# Mutating a minibinder against the arsenical resistance operon repressor

Target, a bacterial arsenical resistance operon repressor: MTPEDAEAAARVFRALGDPHRVRIVNLLANAPGPVCVCDLTPELGLSQPTVSFHLKKLVEAGLLRRERRGIWSYYWVDREALARLATIVGEGWDG

Starting binder, 82 residues: MSREIREFKDQLANGLLVPEIDDPDEFFATVREVFAEELKASEAFDASQAEFLNFLKSGSDDGAEFDRTHRAFIDALQRGLQ

The site centres on a target helix that presents P49, T50 and F53. Binder F66 rests against all three, F55 against target F53, and H70 against target P49, while binder D67 hydrogen-bonds to target T50. Basic residues border this patch: target R21 and K57 hold the binder's S60–D61 loop, and target R66 pairs with binder E20.

All structures and binding effects described here are computed predictions, not measurements. Each design mutates the incumbent, the best binder so far. Residues belong to the binder unless marked as the target's.

## Design 1: V18->S

Loop residue V18 grazes target S52. With serine there, predicted binding is about the same, and the incumbent stays. S18 has no lasting contact, suggesting that valine contributes little in this pose.

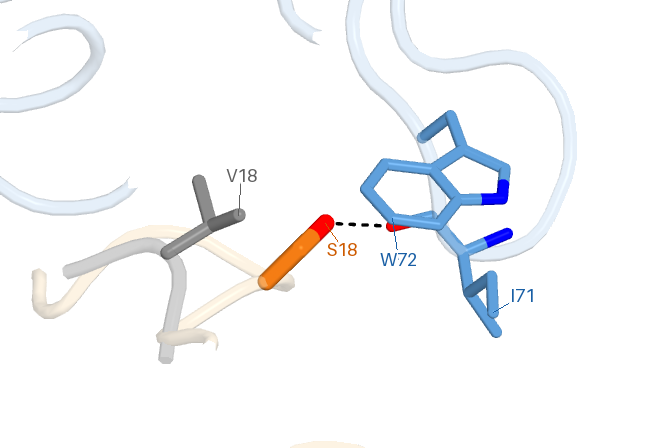
V18->S near target I71 and W72, with the old binder overlaid on the new pose (old side chain gray, new orange, target residues blue). Here and below, any dashes link polar atoms that lie close in one sampled model; a bond that most other predictions lack is treated as absent in the text.

## Design 2: A13->T

A13, in helix 1, has no regular partner on the target. Predicted binding is essentially unchanged, so the mutation is not kept. Threonine finds no partner either.

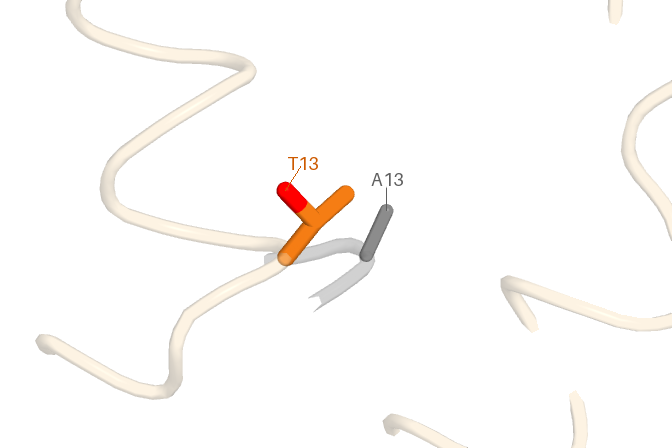
A13->T, with no target residue near enough to draw.

## Design 3: L16->D, V18->S

L16 brushes target Q48 and P49, and V18 brushes target S52. The pair leaves predicted binding roughly level, and the starting binder remains the incumbent. D16 only skims target P49 and S18 holds nothing, so the two hydrophobic side chains seem dispensable here.

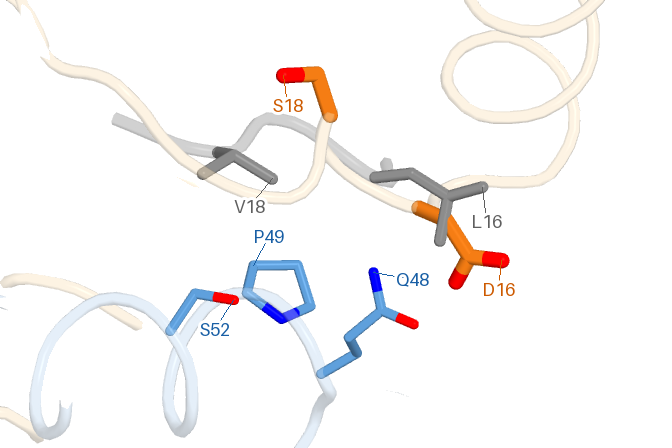
L16->D and V18->S beside target Q48, P49 and S52.

## Design 4: F66->Y

F66, in helix 4, lies against target P49, T50 and F53. Adding a hydroxyl to its ring makes predicted binding far weaker. The complex can no longer be modelled with confidence. The patch may lack either room or a hydrogen-bond partner for the polar group.

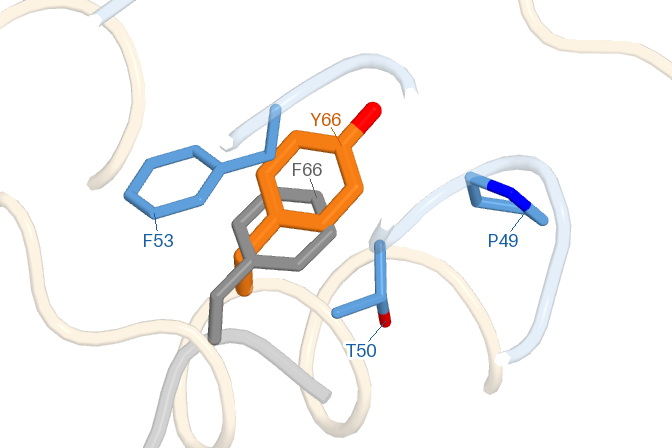
F66->Y with target P49, T50 and F53.

## Design 5: V18->Y, D61->T, D67->N, H70->R

V18 grazes target S52, while D61 nestles against target R21 and K57, forming a salt bridge with the arginine. D67 hydrogen-bonds to target T50, and H70 leans on target P49. Predicted binding is much weaker, and no reliable pose emerges. Losing the charge of D61 is a plausible cause, but the four effects cannot be separated.

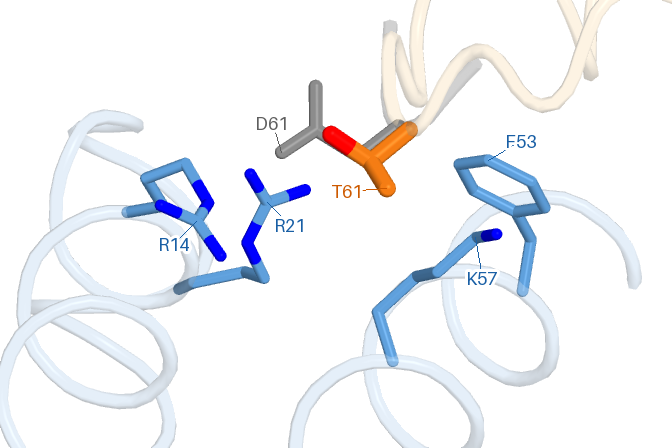
D61->T, overlaid on the earlier pose, with target R14, R21, F53 and K57.

## Design 6: I5->A, A13->T, L16->D, I21->L

I5 and A13, in helix 1, make no sustained target contact. In the following loop, L16 skims target Q48 and P49, and I21 just reaches target K56. Together the mutations give stronger predicted binding, and all four enter the new incumbent.

L21 now settles against target F53, K56 and K57. V18 closes on target S52, and E20 adds a salt bridge to target K56. A5 and T13 stay off the interface, and D16 only brushes target Q48 and W72. Leucine, branching farther from the backbone than isoleucine, may fit the aromatic ring and lysine stems better, although no design tests it alone.

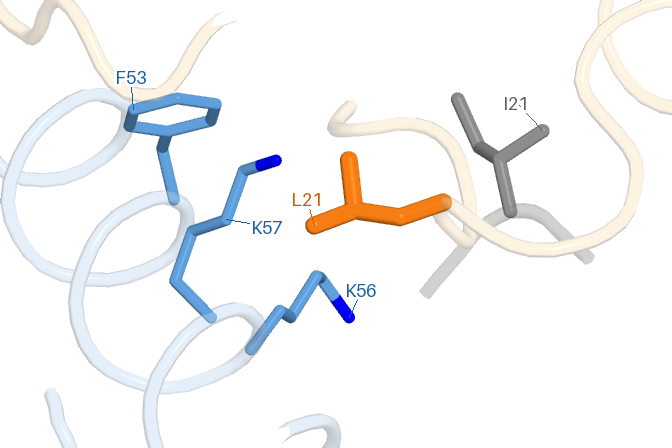
I21->L with target F53, K56 and K57, the old binder overlaid on the new pose.

## Design 7: V18->D, L21->F, G63->A, D67->E

V18 sits against target P49, S52 and K56, and L21 against target F53, K56 and K57. In helix 4, G63 lightly meets target T50, F53 and H54, and D67 hydrogen-bonds to target S47 and T50. Predicted binding comes out weaker.

The binder shifts. A63 gains packing against target F53, but D18, F21 and E67 make only glancing contacts, and E20 loses its salt bridge to target R66. These losses probably outweigh the gain.

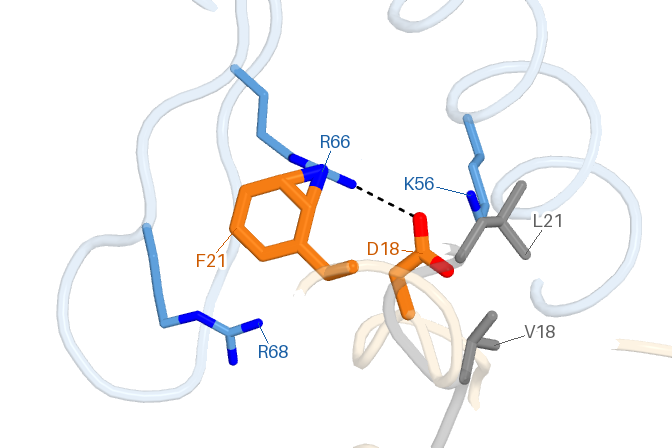
V18->D and L21->F with target K56, R66 and R68, the old binder overlaid on the new pose.

## Design 8: E20->D

E20 forms salt bridges with target K56 and R66. Shortening it by one methylene yields weaker predicted binding. D20 keeps the charge but holds neither partner, most likely for lack of reach.

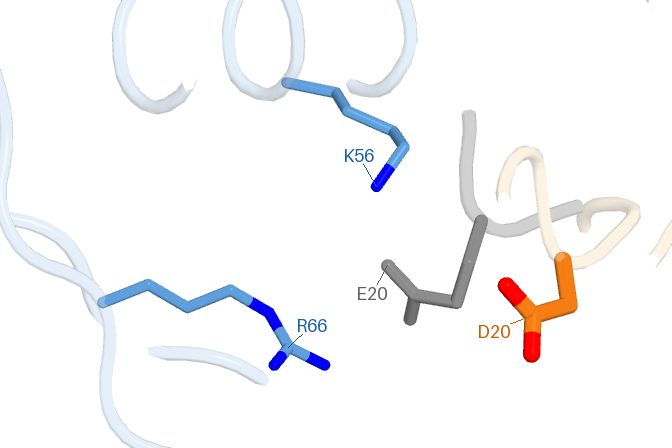
E20->D with target K56 and R66.

## Design 9: D16->Q, D61->E

D16 lightly touches target Q48 and W72. D61 lies against target R21 and K57, gripping the arginine through a salt bridge and a backbone hydrogen bond. The result is far weaker predicted binding, with no dependable pose. Since glutamate preserves the charge, length may matter at position 61, though D16->Q could also be responsible.

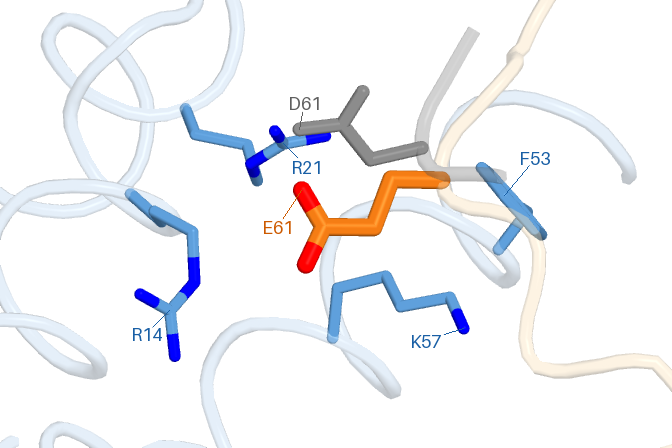
D61->E among target R14, R21, F53 and K57.

## Design 10: D16->E, V18->A, L21->F, D67->N

D16 grazes target Q48 and W72, V18 and L21 cover the target helix from P49 to K57, and D67 hydrogen-bonds to target S47 and T50. Predicted binding is much weaker, and the binder's placement becomes uncertain. L21->F also appears in design 7, hinting that the ring fits poorly, but both designs change positions 18 and 67 too.

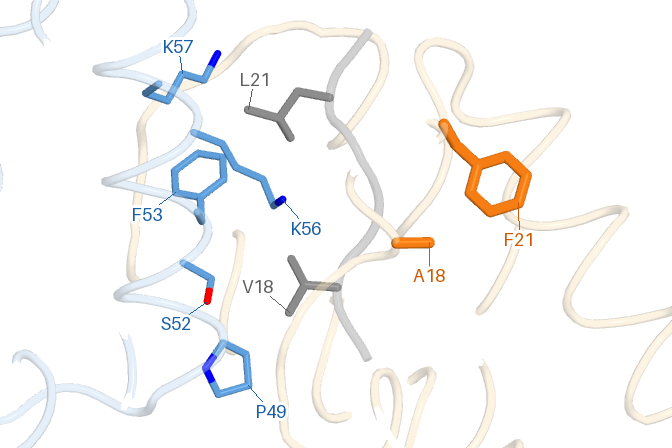
L21->F and V18->A, overlaid on the earlier pose, with target P49, S52, F53, K56 and K57.

## Design 11: V18->S, E20->Y

V18 rests on target P49, S52 and K56, and E20 pairs with target K56 and R66. Predicted binding is stronger, and this design becomes the incumbent.

The pose moves, and S18 hydrogen-bonds to target Y75. D16 now lies against target V37 and bonds to the backbone of target S73, while L17 meets target P49. Y20 has no stable contact, L21 leaves target K57, and D67 loses its bond to target S47. Because V18->S is neutral in designs 1 and 3, any benefit from serine probably depends on Y20 or the mutations from design 6.

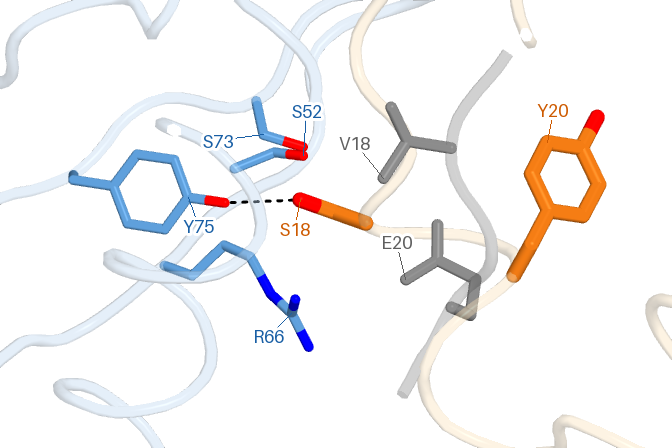
V18->S and E20->Y with target S52, R66, S73 and Y75, the old binder overlaid on the new pose.

## Design 12: D16->W, D62->N

D16 contacts target V37 and hydrogen-bonds to target S73, while loop residue D62 skims target F53. These mutations leave predicted binding far weaker.

W16 lies on target Q48 and W72 instead, L17 loses target P49 and S52, and S18 loses its bond to target Y75. N62 still skims target F53. The likelier cause is therefore the bulky indole unseating its loop, though neither mutation is isolated.

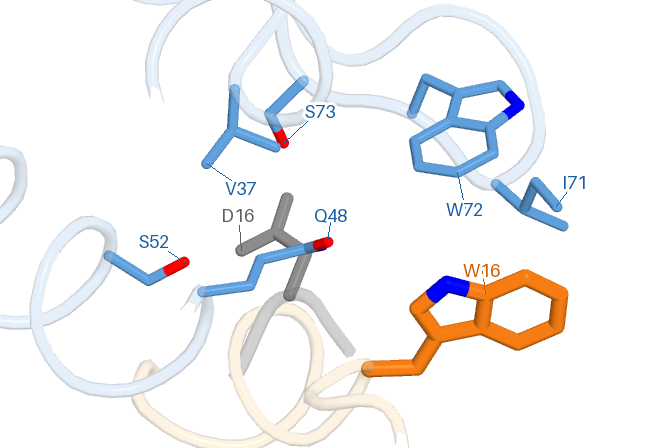
D16->W with target V37, Q48, S52, I71, W72 and S73.

## Design 13: L12->I

L12, in helix 1, makes marginal contact with target P49. Isoleucine gives stronger predicted binding and is carried into the incumbent. I12 touches the proline just as lightly, so the contacts do not explain the gain.

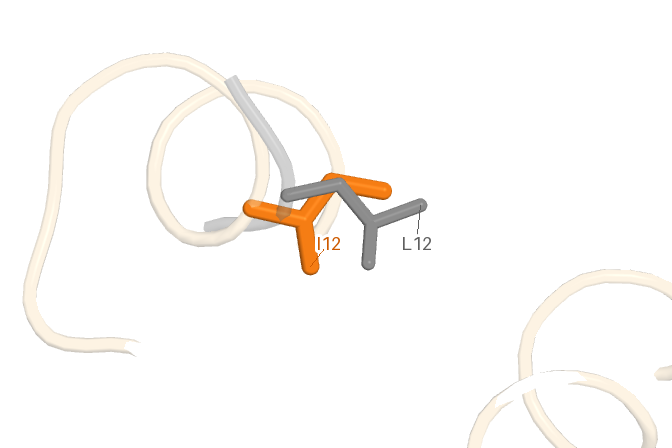
L12->I, with no target residue close enough to show.

## Design 14: N14->F, G15->A, F66->H, D67->T

N14 and G15, where helix 1 ends, brush target Q48 and P49. F66 covers target P49, T50 and F53, and D67 grazes target S47 and T50. Predicted binding is far weaker, with no trustworthy pose. As in design 4, a more polar ring at position 66 may suit the patch poorly, but the other mutations could contribute.

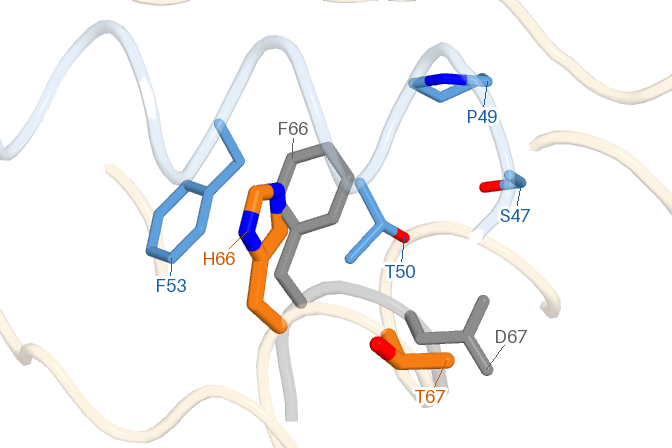
F66->H and D67->T, overlaid on the earlier pose, with target S47, P49, T50 and F53.

## Design 15: R32->K, E43->A, L77->F, Q78->R

R32 in helix 2, E43 in helix 3, and L77 and Q78 in helix 4 all lack persistent target contacts. Changing them makes predicted binding much weaker.

The replacements also stay off the target. Elsewhere, D16 gains a hydrogen bond to target S73, and D22 approaches the like-charged target E60. Repulsion or altered packing between the binder's helices might contribute, but the contacts offer no clear explanation.

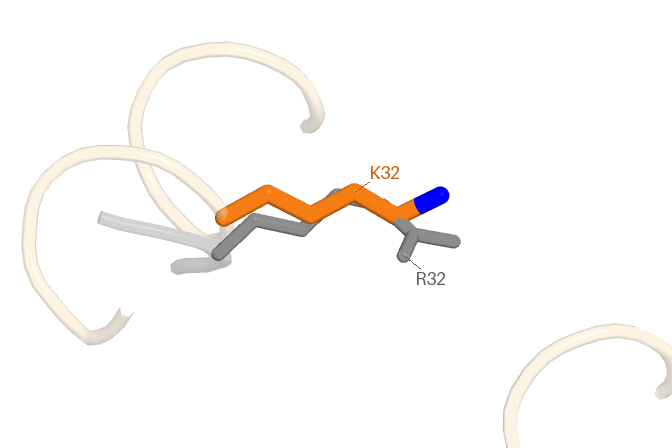
R32->K, with no target residue within drawing range.

## Design 16: D16->Q, S18->I, D22->W, F66->I

D16 rests on target V37, S18 hydrogen-bonds to target Y75, D22 forms a salt bridge with target R66, and F66 covers the central patch. Predicted binding proves far weaker, and no pose is convincing. The mutations remove a hydroxyl, two charges and the central ring, any of which could matter.

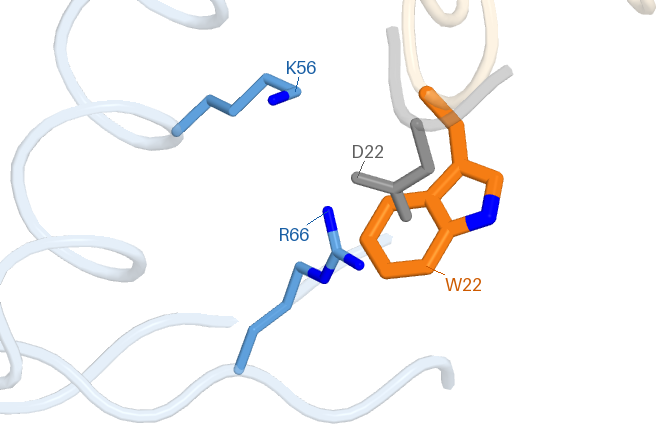
D22->W, overlaid on the earlier pose, with target K56 and R66.

## The final binder and what the target favors

Design 13 is the best overall, with far stronger predicted binding than the start. It carries I5->A, L12->I, A13->T, L16->D, V18->S, E20->Y and I21->L.

Final sequence: MSREAREFKDQITNGDLSPYLDDPDEFFATVREVFAEELKASEAFDASQAEFLNFLKSGSDDGAEFDRTHRAFIDALQRGLQ

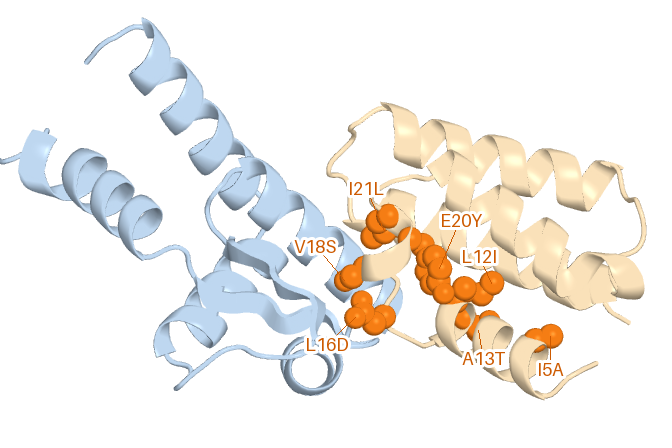
The final complex, with the target pale blue, the binder pale orange and side chains that differ from the start as orange spheres.

The predictions favor mostly nonpolar cover over target P49, T50 and F53: phenylalanine at position 66, supported by F55, H70 and leucines at 17 and 21. At the basic rim, they favor aspartates at 61 and 22, facing target R21 and R66, with the backbone of G59 and S60 bonding to target K57. In the final pose, small polar side chains suit positions 16 and 18: aspartate beside target V37 and serine bonding to target Y75.

The predictions argue against tyrosine at 66, and against shortening E20 while it bridges target K56 and R66, although the final pose does without those bridges. Bulky rings at 16 or 21, replacements for D61 and multiple mutations in the helices away from the interface also look risky, on evidence from combined mutations only.